# An antibody Fv against a gene transfer agent family protein

The target was a gene transfer agent family protein from Paracoccaceae: MVNAYRGEVAIDVNGETQVMRLTLGALASLEARLESGSLVALVSRFEEGSFRAADLAVLISAGLGMEEDEVLRAEFGGGPMAAARAAAQLLKVTFALPEAEESQ

The starting Fv, numbered sequentially along each chain, was: VH: QVQLQQSGAELVRPGTSVKISCKASGYNFTSNLIGWVKQRPGHGLEWIGDILPKRGNTNYNEKFKGKATLTADTSSSTAYMQLSSLTSEDSAVYFCATRLRNAMYWGQGTTLTVSS VL: DIQMTQSSSSFSVSLGDRTTITCKASEDINNRLAWFQQKPGNAPRLLISGASNLQTGVPSRFSGSGSGKDYTLSITSLQTEDVATYYCQQTKTLQRTFGGGTKLEIK

Structure prediction before any mutation:
């Protein structure tokens, strides 16, 4: 069972349940690898539904400690949409990013 | 507890083939890539390719296409690398490796000597 | 293929000193870089991924930095067990390539 208080999100990778979490070190690494250059821009793309496969790969890579090309070649339980939902949830639990609350 | 155990050293003649094994334990073998690396004395490290055992899909360094063939047997949790048409250039230590989260695990290496 | 250059093939340092090892890519690899440590007779050990992400079980005296084409591995307070050859590897493309290695020796 994952613990959302610790910013944990479950994801099924190649038939194995894994736990994602963005530590401070992972957040720093994530921002350095983003081509657009900021976590704010990444969060905005997820809120707007305009994220790309590269955004998913970088975020899941940081959350799992996997290489991005391994993430791009992985099979996710529930398909690409399940991976996208888990990635969005990871941002949400890390940054307190509820869609309804952000629109206030 | 994660362990990759490779087959023993090989001494073979030029023009033959060899198959090196990498038996995995302590983790979910089918769900995680296994990569292969070549190391010749004085030449550093060369990536050969990798395989996902669940589906058998591979990715090769172009330099090793036609030389190396990667396979996996999920029932025995064993990955294989076959090297064909052996020459002295193939004499090296070969490693298998897998990456799990923020850690990487390696076999002990298999020394291949190709000698006439 | 992306070429990875480690300009120093070897050098000597004193125990306790800070040491840096450099790696240059032939094109921008956007922090897709790994650092490996290898001691004679052993398999390589992954130290750093994503240019700066320290791997599990690696001492905090190791750190990675850099961007674009230019990357460094830093070792603070060098220990005897840090004597090894260090390799960088680009992980931007599936045609992964290693640098030539830098051997670290104690004075």

All structures here were generated by a model, and the effects on binding were predicted from them rather than measured.

## The heavy-chain loops around target Asn14

The first trial changed heavy-chain Ser31 to Thr, and predicted binding was far weaker. This CDR-H1 serine had lain against the target's loop residue Asn14 and hydrogen-bonded to it. The variant could not be placed reliably on the target. Threonine keeps the hydroxyl but adds a methyl group, which may have crowded a close fit. The starting design remained the parent sequence, the best so far and the base for further edits.

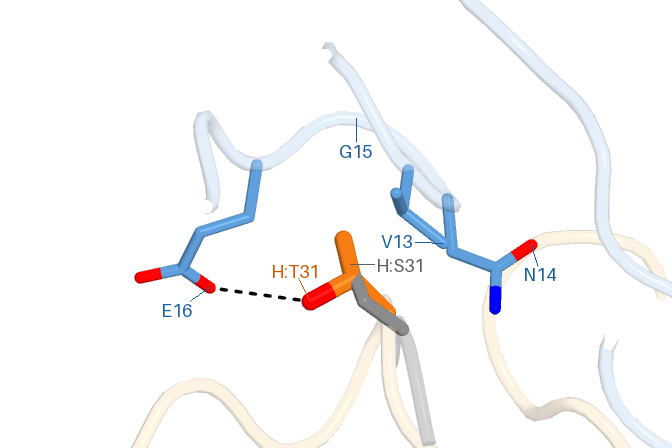
Heavy-chain Ser31 to Thr near target Asn14 and Glu16, with the old side chain gray, the new one orange and target residues blue, as in all close-ups. Each close-up shows one of several predicted models, with close polar atoms joined by dashes; the text goes by what most predictions agree on, which may be fewer bonds.

Trial 2 combined heavy-chain Leu33 to Gly, light-chain Asn30 to Ser and light-chain Leu94 to Ala, and was predicted to bind much worse. Leu33 had rested on target Glu70, Leu94 had covered target Asp69 and Arg73, and Asn30 had hydrogen-bonded to the backbone of target Arg33. Shrinking all three plausibly removed too much contact surface, though no dependable complex emerged to confirm it.

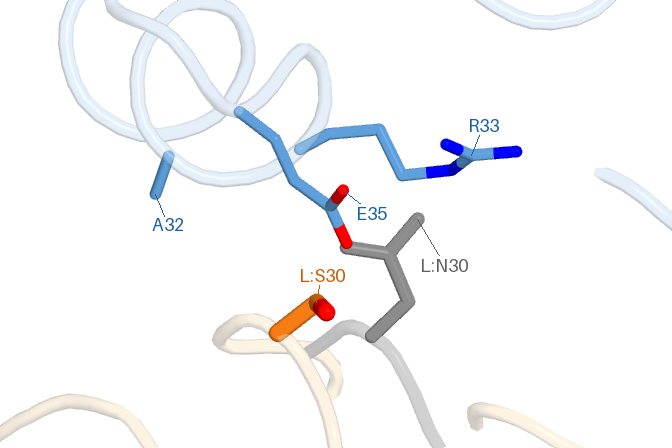
Light-chain Asn30 to Ser beside target Ala32, Arg33 and Glu35.

In trial 3, heavy-chain Leu52 to Ile, heavy-chain Arg99 to Thr and light-chain Asn31 to Tyr were together predicted to weaken binding. Arg99, in CDR-H3, had formed a salt bridge with target Glu67 and a hydrogen bond to the Gly65 backbone. Short, neutral threonine cannot supply that charge pairing. However, Leu52 had touched target Asn14 and Asn31 had grazed Ala32 and Arg33, and the uncertain structure left the cause open.

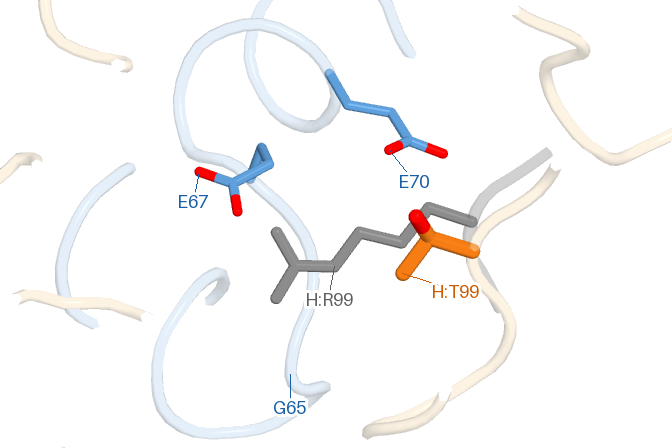
Heavy-chain Arg99 to Thr with target Gly65, Glu67 and Glu70.

Trial 4 changed heavy-chain Leu33 to His, Leu52 to Thr and Asn59 to Leu, leaving predicted binding about the same. His33 hydrogen-bonded to target Glu70 and Arg73, Leu59 leaned on Arg73, and Thr52 still met Asn14. The Fv also shifted, gaining a bond from heavy-chain Asn57 to target Glu75 but losing those from heavy-chain Arg99 to Gly65 and light-chain Thr91 to Glu67. Gains and losses apparently cancelled, and the parent sequence stayed.

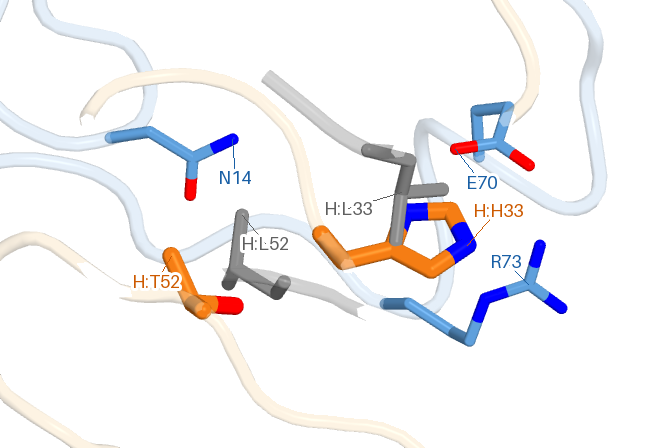
Heavy-chain Leu33 to His and Leu52 to Thr with target Asn14, Glu70 and Arg73.

## CDR-H3 and the target's acidic patch

With heavy-chain Ser31 to Asn, Arg99 to Phe and Arg101 to Leu in trial 5, the modelled interaction got far weaker, and its geometry was unresolved. Arg101 had only brushed target Gln18, Leu64 and Gly65. Still, removing both arginines stripped positive charge from a loop facing an acidic surface, including the partner of Glu67. Enlarging Ser31 could also have contributed.

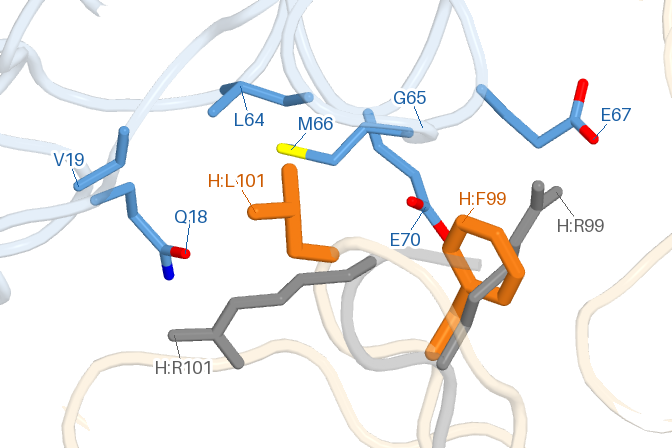
Heavy-chain Arg99 to Phe and Arg101 to Leu, laid onto the earlier pose, near target Gln18, Gly65 and Glu67.

Trial 6 made the single edit heavy-chain Leu33 to Val, which was computed to be strongly unfavorable. Leucine had reached Glu70 on a target helix, whereas the variant had no trustworthy placement. Valine is shorter and branches nearer the backbone, so it may have fitted less well among the neighbors it had in this sequence.

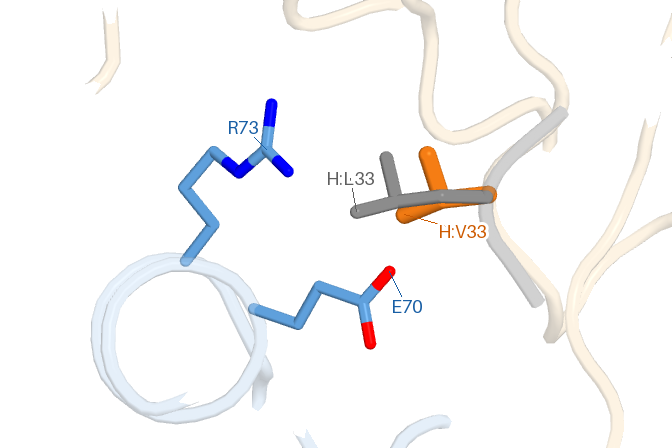
Heavy-chain Leu33 to Val facing target Glu70 and Arg73.

Heavy-chain Leu52 to Tyr, Arg55 to Asn and Arg101 to Lys made up trial 7, which was predicted to bind far worse. The edits put a large ring where Leu52 had met target Asn14 and removed the charge that Arg55 had paired with Glu75. Crowding by tyrosine was one possibility, but without a reliable structure no edit could be singled out.

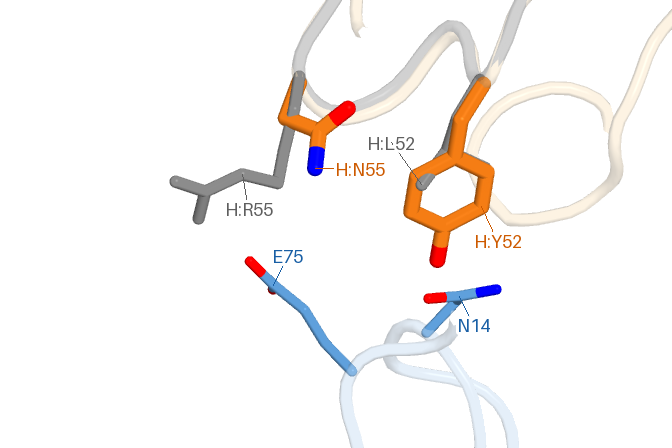
Heavy-chain Leu52 to Tyr and Arg55 to Asn, laid onto the earlier pose, with target Asn14 and Glu75.

Trial 8 introduced heavy-chain Asn102 to Phe, heavy-chain Met104 to Ala and light-chain Arg96 to Lys, and was predicted to strengthen binding. Where asparagine had only skimmed target Leu64 and Gly65, phenylalanine settled against them, a natural use for a nonpolar ring. Lys96 preserved the salt bridge to target Asp69 and still sat near the like charge of Arg73. Position 104 made no lasting target contact in either form. The ring offered a plausible explanation, though it was not tested alone. All three edits entered the parent sequence.

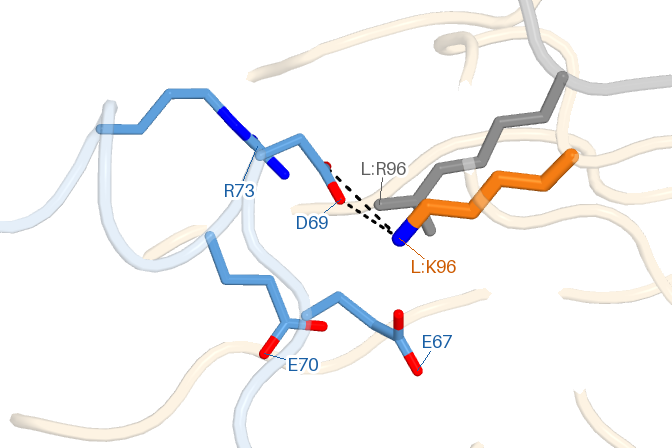
Light-chain Arg96 to Lys among target Glu67, Asp69, Glu70 and Arg73.

## The light-chain contacts and CDR-H2

Trial 9 joined heavy-chain Ser31 to Asn with light-chain Asn30 to Ser and Asn53 to Phe, and predicted binding was much weaker. Asn53 had sat against Gly25 on a target helix, perhaps with little room for a ring, while Asn30 by now only grazed Arg33. The complex was poorly defined, and disturbing the contact between Ser31 and target Asn14 was again a possible cause.

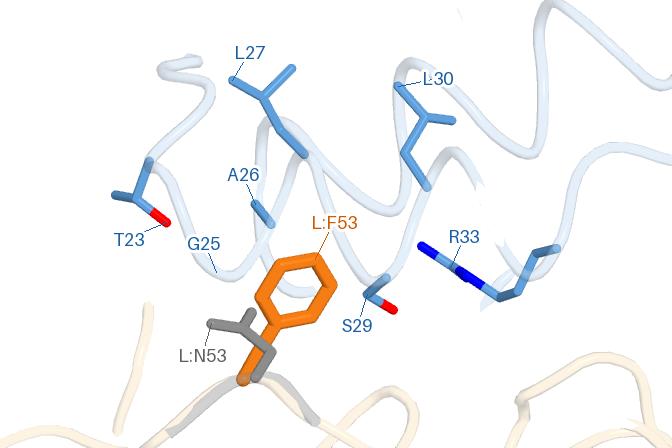
Light-chain Asn53 to Phe, laid onto the earlier pose, near target Thr23, Gly25 and Ala26.

In trial 10, heavy-chain Asp50 to Pro, heavy-chain Leu52 to Ser and light-chain Thr91 to Pro were predicted to weaken binding greatly. Asp50 had made a salt bridge with target Arg73, Leu52 had contacted Asn14, and Thr91 had hydrogen-bonded to Glu67. Proline offers neither charge nor a hydrogen-bond donor, and it restricts the backbone. No credible arrangement emerged to separate lost contacts from distorted loops.

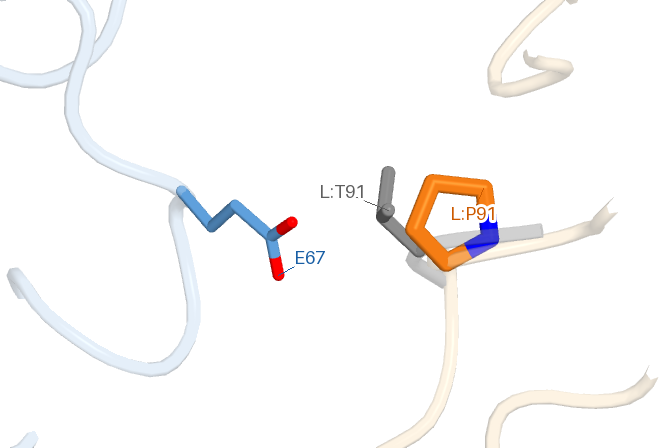
Light-chain Thr91 to Pro next to target Glu67.

Trial 11 tested heavy-chain Arg55 to Asn alone, and the modelled interaction got stronger. The salt bridge to the target's loop residue Glu75 became a hydrogen bond, while neighboring heavy-chain Lys54 took up a salt bridge with the same glutamate. The shorter asparagine may have let both residues share this partner. The edit was carried forward, which suggested that it had not by itself caused the result of trial 7.

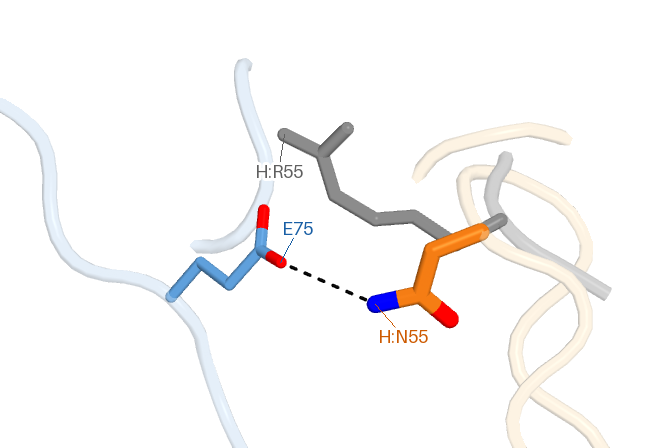
Heavy-chain Arg55 to Asn beside target Glu75.

Heavy-chain Lys54 to Gln, in trial 12, was predicted to bind worse. Glutamine still lay against target Asn14, but the salt bridge to Glu75 disappeared and Gln54 made no hydrogen bond in its place. That uncompensated loss probably explained the result, and the parent sequence kept its lysine.

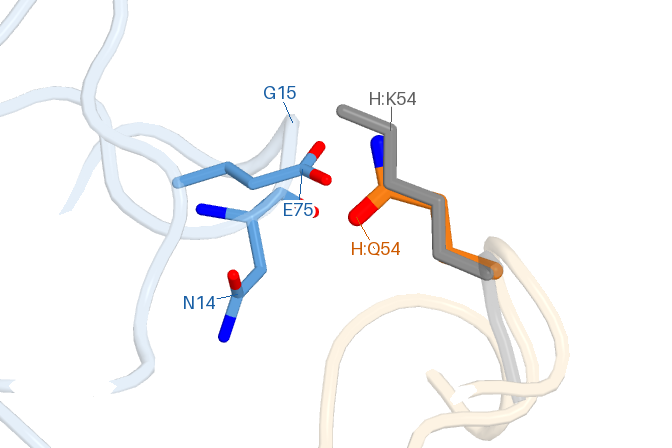
Heavy-chain Lys54 to Gln with target Asn14, Gly15 and Glu75.

## Around target Leu64, Glu67 and Arg73

Trial 13 brought together heavy-chain Asp50 to Thr, heavy-chain Arg101 to Ser and light-chain Leu94 to Tyr, and was computed to be very unfavorable. Threonine could not replace the charge pairing of Asp50 with target Arg73, and tyrosine added bulk where Leu94 had rested on Asp69. Arg101 had made only glancing contacts. The variant's position was too uncertain to apportion the effect.

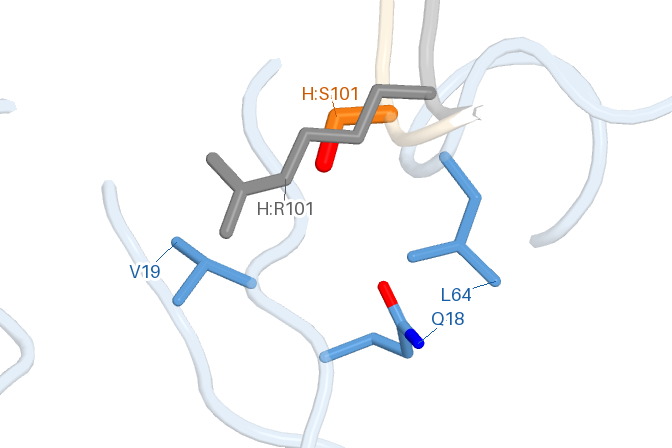
Heavy-chain Arg101 to Ser near target Gln18, Val19 and Leu64.

For heavy-chain Asp50 to Glu, heavy-chain Phe102 to Met and light-chain Asn30 to Trp in trial 14, predicted binding was far weaker. Asp50 had paired with target Arg73 while lying close to Asp69, so a longer acid might have met more repulsion. Methionine gave up the flat ring against Leu64 and Gly65, and tryptophan added bulk near Arg33. With no settled structure, each remained only a possible cause.

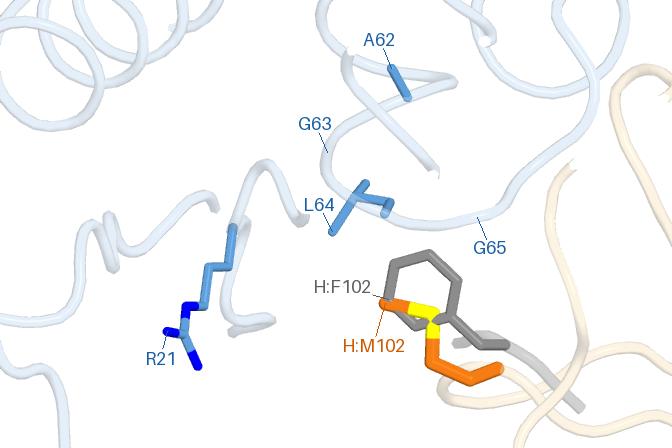
Heavy-chain Phe102 to Met, laid onto the earlier pose, over target Gly63, Leu64 and Gly65.

Trial 15 changed heavy-chain Arg99 to Lys, light-chain Ser49 to Thr and light-chain Ser52 to Tyr, and the modelled interaction was essentially unchanged. Lysine retained the salt bridge to target Glu67 but lost the bond to the Gly65 backbone. Tyr52 spread across the target helix at Gly25, Ala28, Ser29 and Ala32, while framework Thr49 only brushed Ser29. The added surface may have offset the lost bond, and the edits were not kept.

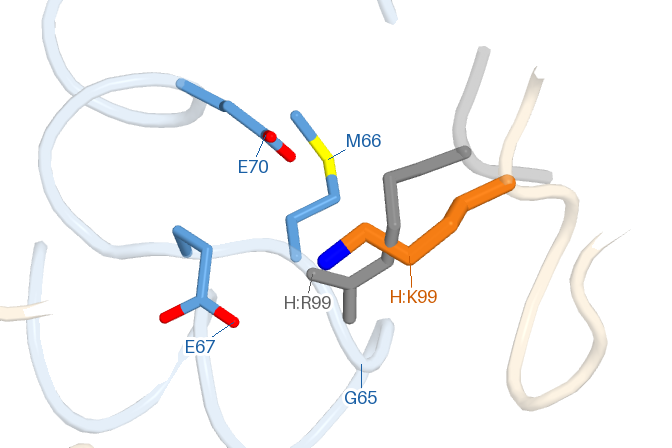
Heavy-chain Arg99 to Lys with target Gly65, Glu67 and Glu70.

## CDR-H1 between target Glu16 and Glu70

Trial 16 combined heavy-chain Asn32 to His, Leu33 to Val and Lys54 to Gln, and was predicted to bind better. His32 kept a hydrogen bond to Glu16 on a target strand, and Val33 maintained the contact with Glu70. This time Gln54 hydrogen-bonded to Glu75, although light-chain Thr91 lost its bond to Glu67. These contacts did not clearly explain the gain. Val33 and Gln54 had each been computed as unfavorable alone, so their effects seemed to depend on the surrounding sequence. All three joined the parent sequence.

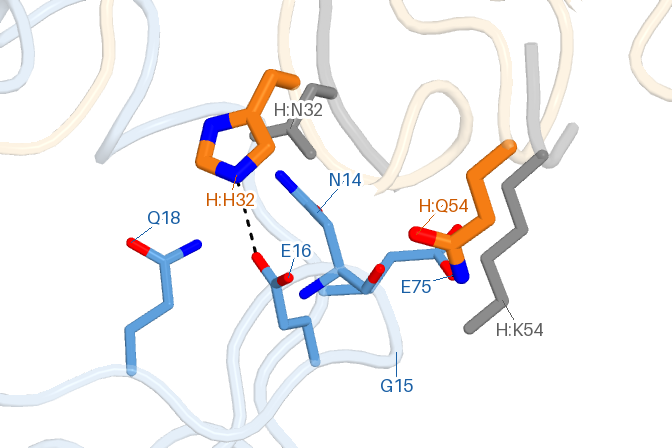
Heavy-chain Asn32 to His and Lys54 to Gln with target Asn14, Glu16 and Glu75.

In trial 17, heavy-chain Arg101 to Trp was predicted to weaken binding sharply. The arginine had no persistent target contact in the parent sequence, and the variant could not be positioned with confidence, so contacts gave no explanation. An indirect effect on the shape of CDR-H3 was conceivable.

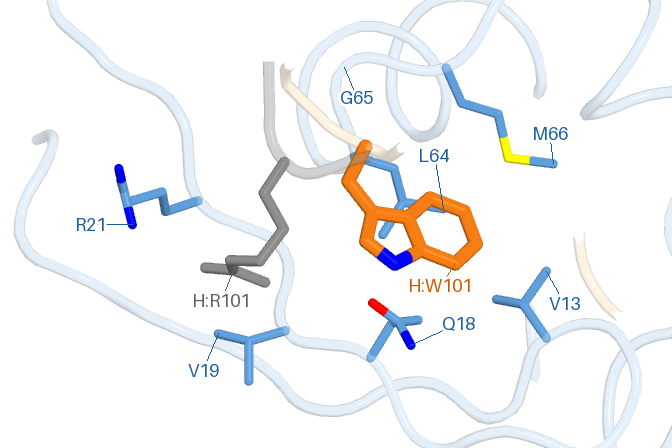
Heavy-chain Arg101 to Trp near target Gln18, Arg21 and Leu64.

Trial 18 made heavy-chain Val33 to Ile, heavy-chain Asn57 to Gln and light-chain Thr91 to Ala, and the modelled interaction got weaker. Ile33 still met target Glu70, but Gln57 lost a faint contact with Arg73 and Ala91 scarcely reached Glu67. Heavy-chain Asn59 also left Arg73, and light-chain Gly50 lost its backbone bond to target Ser29. Small losses probably accumulated, and the edits were dropped.

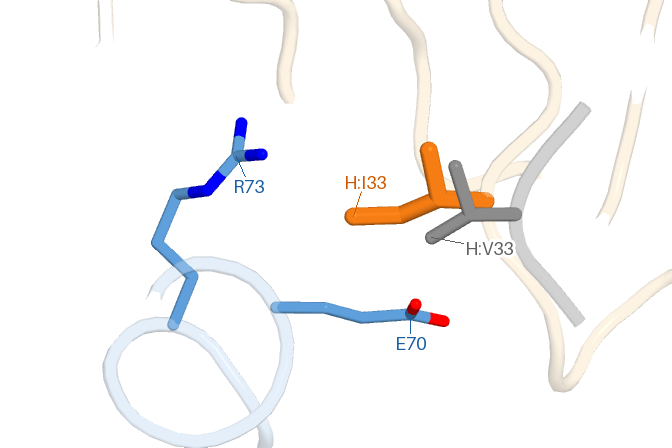
Heavy-chain Val33 to Ile facing target Glu70 and Arg73.

## What the target wants from a binder

The best design came from trial 16 and was predicted to bind far better than the start, with moderate confidence in its modelled interface. It carried heavy-chain His32, Val33, Gln54, Asn55, Phe102 and Ala104, and light-chain Lys96.

Its sequence was: VH: QVQLQQSGAELVRPGTSVKISCKASGYNFTSHVIGWVKQRPGHGLEWIGDILPQNGNTNYNEKFKGKATLTADTSSSTAYMQLSSLTSEDSAVYFCATRLRFAAYWGQGTTLTVSS VL: DIQMTQSSSSFSVSLGDRTTITCKASEDINNRLAWFQQKPGNAPRLLISGASNLQTGVPSRFSGSGSGKDYTLSITSLQTEDVATYYCQQTKTLQKTFGGGTKLEIK

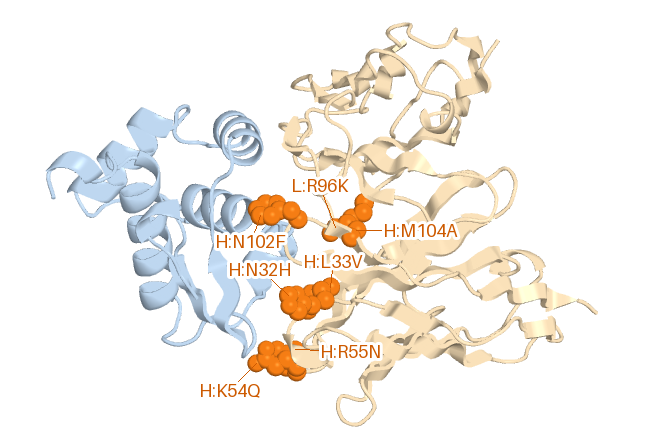
The final complex, with the target pale blue, the binder pale orange and side chains that differ from the start as orange spheres.

The predictions favored matching the target's charges: heavy-chain Arg99 for Glu67, light-chain Arg32 for Glu68, light-chain Lys96 for Asp69, and heavy-chain Asp50 for Arg73. Elsewhere they favored hydrogen-bonding side chains, with a small serine at heavy-chain 31 for target Asn14, His32 for Glu16, and Gln54 and Asn55 for Glu75. Heavy-chain Phe102 covered target Leu64 and Gly65, while the modest side chains of heavy-chain Val33 and Leu52 and light-chain Thr91 and Leu94 filled in around the polar contacts.

The clearest edits to avoid, each computed as unfavorable alone, were threonine at heavy-chain 31 and tryptophan at heavy-chain 101. Replacing heavy-chain Asp50 or removing the charge at heavy-chain 99 also accompanied weaker predicted binding, though only in combinations. Heavy-chain positions 33 and 54 were best judged together with their neighbors.